User: How does a nanobody grip a patch of short strands and a loop, where exposed backbone needs hydrogen-bond partners and nonpolar side chains need cover? The target is a flavin reductase family protein from Actinomycetes.

Target: MTTLESSLHPIDPHRMRAVMAKVPTSVAVVAGDPDGRAALVIGSFVSVSLEPSLVGFFVDRSSTSWPKLRTADLLGISVLSSRQHSMCDKIGRKHEDRFDEAHWTKGPLGSPVLPGAVAHIECRIEQVSPAGDHELVLVRVIGLSEGETTDPLVFHDRGYAGLTAR

Starting nanobody: QVQLQESGGGLVQAGGSLRLSCAASGTTSNDYVMGWYRQAPGKQREWVAGISFDGITRYADFVKGRFTISRDNAKNTVFLQMNSLKPEDTAVYYCNRVDPVGYGGGAPWGKGTQVTVSS

Predicted structure:
Amino acid sequence: MTTLESSLHPIDPHRMRAVMAKVPTSVAVVAGDPDGRAALVIGSFVSVSLEPSLVGFFVDRSSTSWPKLRTADLLGISVLSSRQHSMCDKIGRKHEDRFDEAHWTKGPLGSPVLPGAVAHIECRIEQVSPAGDHELVLVRVIGLSEGETTDPLVFHDRGYAGLTAR
Amino acid sequence: QVQLQESGGGLVQAGGSLRLSCAASGTTSNDYVMGWYRQAPGKQREWVAGISFDGITRYADFVKGRFTISRDNAKNTVFLQMNSLKPEDTAVYYCNRVDPVGYGGGAPWGKGTQVTVSS
């Protein structure tokens, strides 16, 4: 029997990206202090389970930040507000001042988070699983809080956007 | 909205002890984590210790072994036992459940409680 892969029509990666750009996503920053600060931007943050309390995200296997970040015993996730697009760019492009202490604070359990976010989650890695050219990271929530900022940062059509209340 | 009140500060000699309390009102659940922060004059506020709803504790390196955080969920109160105090522990101490920097860069911090350690 031919394998499933021999019967599949391959999708052009450029078309895949173009169509997926139409899907609006949240923007979050995952950070930790394993041996100095590490952080990465994610667009795939999702709620997974209420009992146990799990959230998830996907990390590109090519990420140069994830190998260090993965070793942290506690991770801080900042779900970004519409005001934080410049900090999102700074972290994503690895600007030299992205870890300047003026940009960061700590959540109640001591994980690094970005002030002004719509939500903060302090968590530990529960499971990491293969997902094609990415890894699925499931994290156990051990602390969470709402920020005072309510307008989330949205990524859509290769650009930043916000929400309009109805 | 949760309202937090810090108490238990004071003047103490180096080597002495104090116990801080953080009482919460307006909460409907014990799901929140709580952290202690401090701010000395002219310095940025810094994280000191934290406790989760199920008792997981964490401490900044500069206080490990000297401070102990605990909570009484029935009274919605979190405590910070501070032993072996040093002059560099002098600061206003704050507790908080939410992002310390709120919308537009402002945090809904309380008045805090002053701790002064004399040499």

Reply: Initially, binder V33, W47, S52 and R58 gather around the target's P108–L109 loop, while binder Y37 hydrogen-bonds to the backbone of target K106 and G107. Numbering is sequential along each chain, not an antibody scheme. All structures and binding effects here are computed from a model's assessment of the interface, not measured.

User: With that design as the reference, what does G35L in CDR1 do?

Reply: Predicted affinity decreases sharply. Binder G35 just grazes target P108, and with leucine the candidate has no reliable pose, perhaps because a side chain has no room there.

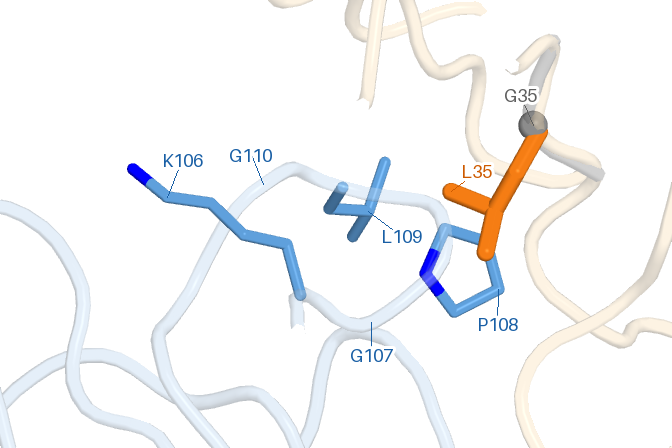
G35L laid onto the reference pose near target K106–G110, with the old side chain gray, the new one orange and target residues blue. Only one of the repeated predictions is pictured each time, with dashes for its possible hydrogen bonds; the description keeps to bonds found in a majority of the models.

User: And Y103V in CDR3?

Reply: It is predicted to be harmless, but no gain. Neither tyrosine nor valine keeps a steady target contact, so the reference stays.

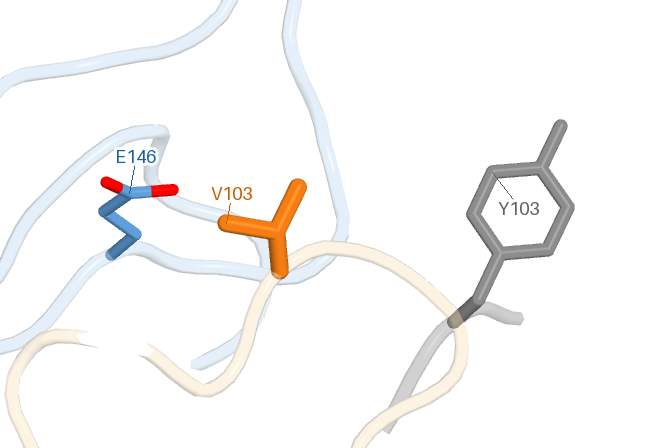
Y103V near target E146, with the old binder laid onto the new pose.

User: What about M34S in CDR1?

Reply: This candidate outperforms in silico and becomes the reference. The small, polar serine only brushes target P108, as methionine does, but binder F53 gains packing against target I142. The benefit may be indirect, through how the loops settle.

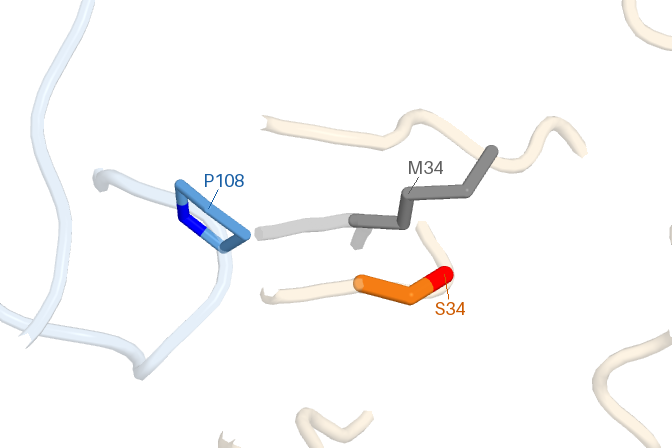
M34S beside target P108.

User: How does I56L in CDR2 fare?

Reply: Predicted affinity increases, so it is carried forward. Both isomers make only glancing contact with target R124, and binder F53 loses its packing on target I142. The contacts don't explain the gain.

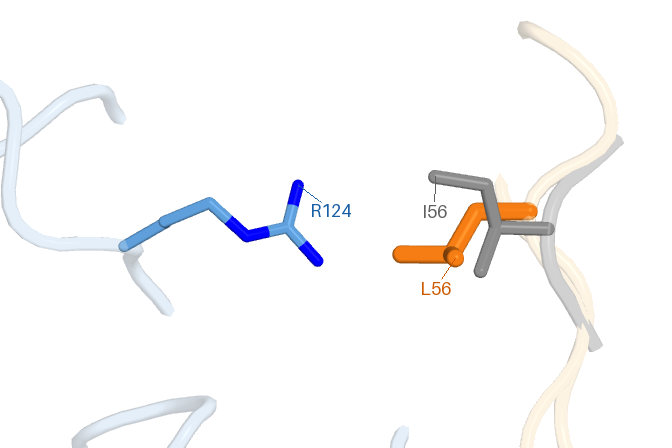
I56L beside target R124.

User: What happens with G35I?

Reply: It underperforms badly in silico. Glycine's light touch on target P108 gives way to an uncertain pose, suggesting that branched bulk crowds the site.

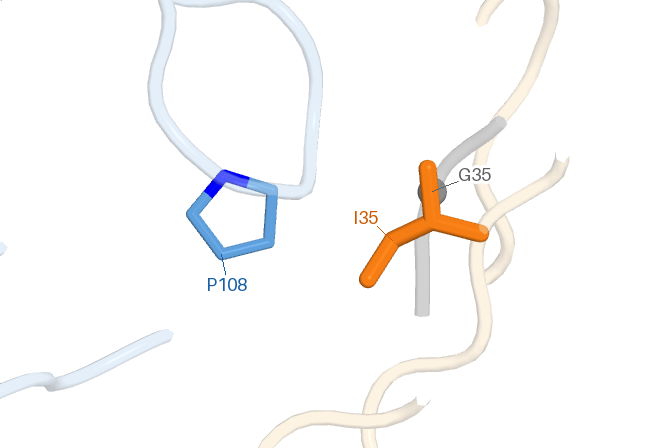
G35I with target P108.

User: And G50M in CDR2?

Reply: The replacement is predicted to be very harmful. Binder G50 lightly meets target P108 and L109, and with methionine no dependable pose emerges. Even a flexible, nonpolar chain may obstruct the loop's approach.

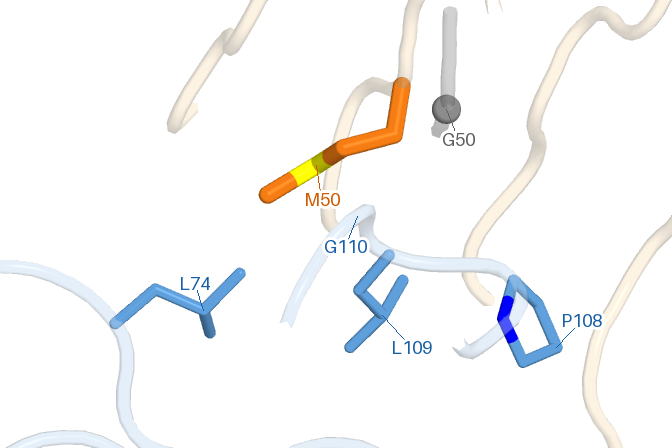
G50M with target L74, P108, L109 and G110.

User: What about D31V in CDR1 together with P100L in CDR3?

Reply: The pair is predicted to be helpful, and both join the reference. Binder position 31 has no steady target contact either way. P100 skims target L144, while leucine also skims I142 and G143. That nonpolar reach could suit the strand, but neither replacement can be credited alone.

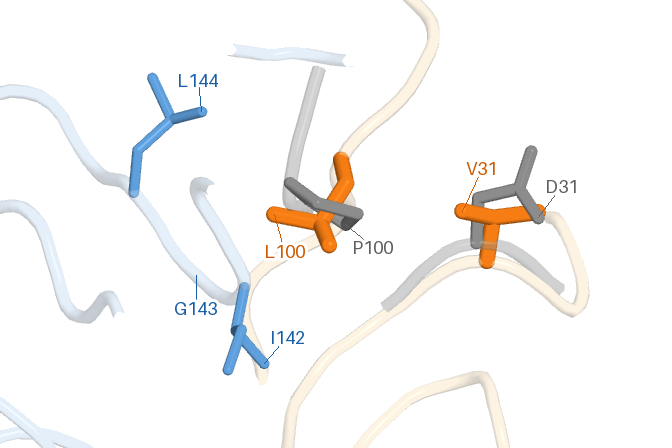
P100L and D31V, with target I142, G143 and L144.

User: Does I51V in CDR2 change anything?

Reply: Predicted affinity is essentially unchanged, and the reference keeps isoleucine. Both residues only graze target L109, so the extra carbon seems to matter little.

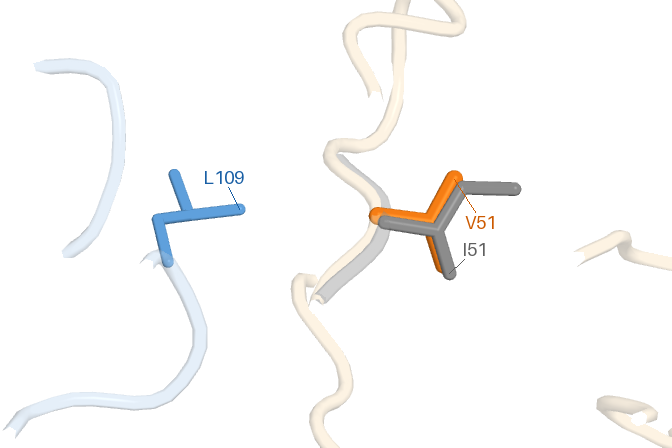
I51V beside target L109.

User: How about F53L with R58N, both in CDR2?

Reply: The candidate underperforms in silico. Binder position 53 loses its faint contact with target I142. Asparagine at 58 keeps the hydrogen bond that arginine now makes to target L109's backbone, but loses the packing on L74. Shorter side chains may cover too little, though the two effects can't be separated.

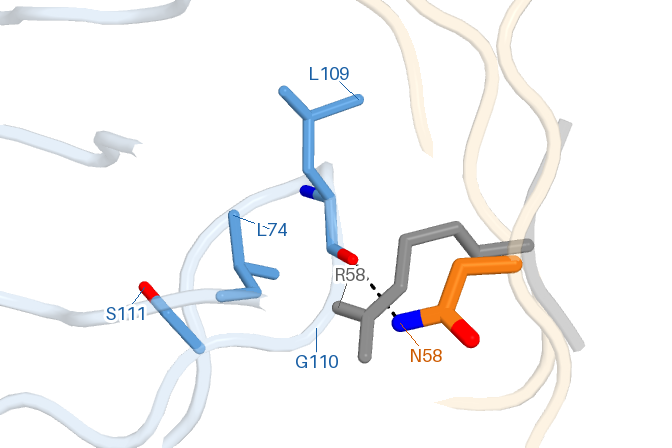
R58N with target L74, L109, G110 and S111.

User: And V33E in CDR1?

Reply: Predicted affinity decreases. Valine packs against target P108 and L109; glutamate keeps P108, trades L109 for G143 and sits near target E122. Lost nonpolar contact and repulsion between the acids are plausible causes.

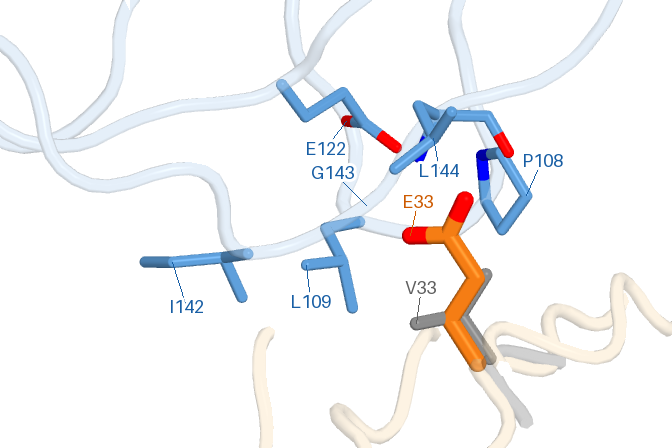
V33E with target P108, L109, E122 and I142–L144.

User: What does G35D do?

Reply: It is predicted to be severely harmful. Where glycine grazes target P108, aspartate leaves no trustworthy pose. Acidic and nonpolar replacements fare alike here, which points to lack of space.

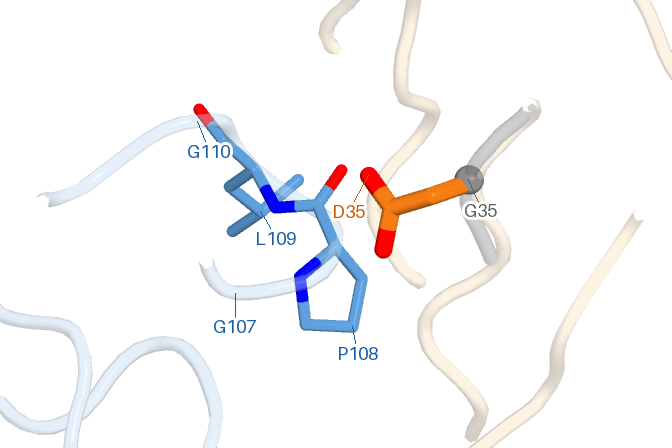
G35D laid onto the reference pose near target G107–G110.

User: What about N96G at the base of CDR3?

Reply: Predicted affinity falls steeply. Asparagine packs against target P108, whereas glycine has no steady contact and the pose shifts. Binder R58 gains packing on target L109, and binder V98 on P108, without making up the loss. The asparagine probably helps seat the loop.

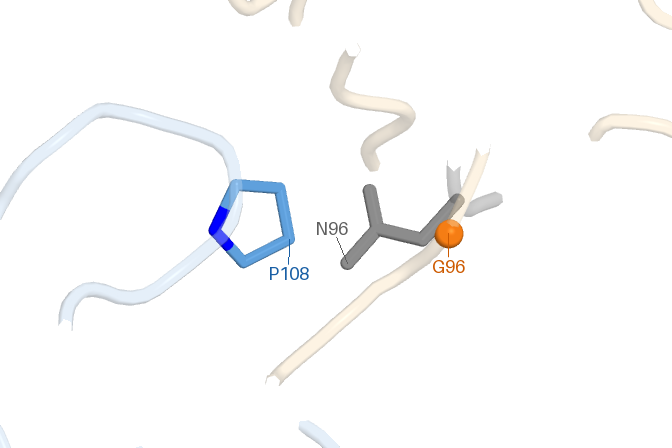
N96G with target P108.

User: How does G50A fare?

Reply: It underperforms by a wide margin in silico. Alanine packs on target L109, which glycine only brushes. Binder F53 and L56 gain packing on target I142 and L74 respectively, and binder D54 forms a salt bridge with target R124. However, binder Y37 loses both backbone hydrogen bonds, and binder W47 its packing on target P108. One methyl group seems enough to unseat the loop from the framework.

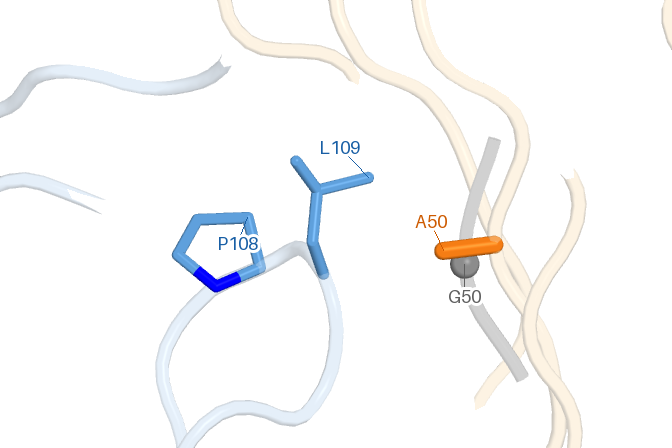
G50A with target P108 and L109.

User: And S34N combined with G50K?

Reply: Together they are predicted to be very harmful. Light contacts with target P108 and L109 give way to an unreliable pose. Lysine's bulk fits the pattern at binder position 50, but S34N's share is unknown.

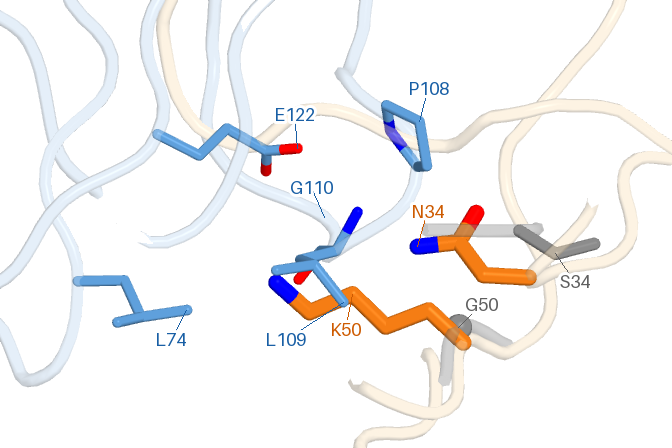
G50K and S34N laid onto the reference pose, with target L74, P108–G110 and E122.

User: What about G104T in CDR3?

Reply: It is predicted to be neutral and isn't kept. Neither residue has a steady target contact.

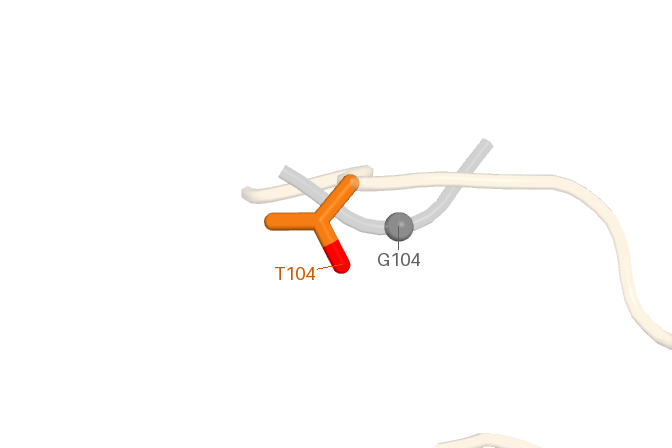
G104T, with no target residue close enough to draw.

User: And G50N?

Reply: Predicted affinity drops greatly. Glycine's slight contact with target P108 and L109 is replaced by no convincing pose. A polar amide seems to crowd the loop as the other side chains do.

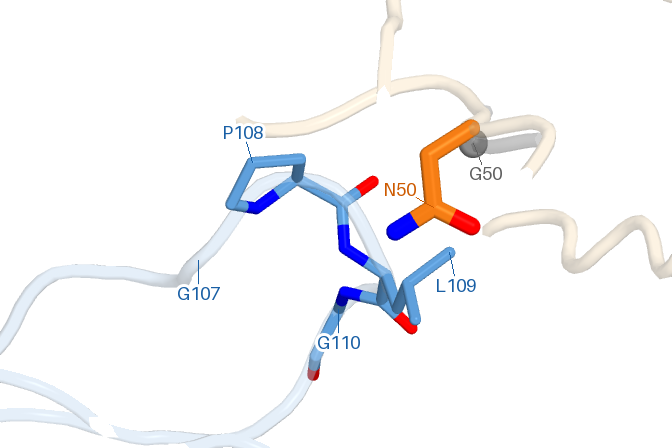
G50N laid onto the reference pose near target G107–G110.

User: Which design is best overall?

Reply: The one carrying D31V, M34S, I56L and P100L. It far outperforms the start in silico, with a confidently predicted interface.

Its sequence: QVQLQESGGGLVQAGGSLRLSCAASGTTSNVYVSGWYRQAPGKQREWVAGISFDGLTRYADFVKGRFTISRDNAKNTVFLQMNSLKPEDTAVYYCNRVDLVGYGGGAPWGKGTQVTVSS

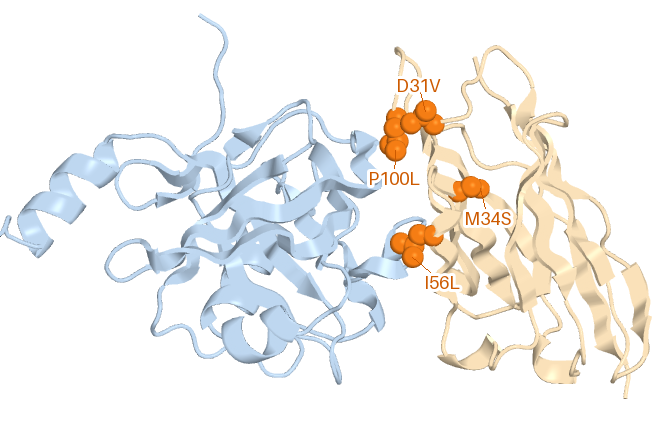
The final complex, with the target pale blue, the binder pale orange and side chains that differ from the start as orange spheres.

User: What does this target want from a binder?

Reply: The predictions favor a close fit around target K106–G110. Binder Y37 hydrogen-bonds to the K106 and G107 backbone, and W47 lies along the segment and hydrogen-bonds to P108's backbone. Nonpolar V33 covers P108 and L109, N96 rests on P108, and small S52 on L109. Long R58 reaches target L74 and bonds to L109's backbone, while V98 packs on target S145. Y37, W47, S52 and V98 are never varied, so their roles rest on contacts alone.

At the binder's periphery, the predictions favor serine at 34, leucine at 56, and V31 with L100, while positions 51, 103 and 104 tolerate the replacements tried. They disfavor glutamate at 33 near target E122, shortening F53 and R58 together, and removing N96's side chain. Above all, they favor keeping glycine at binder positions 35 and 50, apparently leaving room for the target's loop.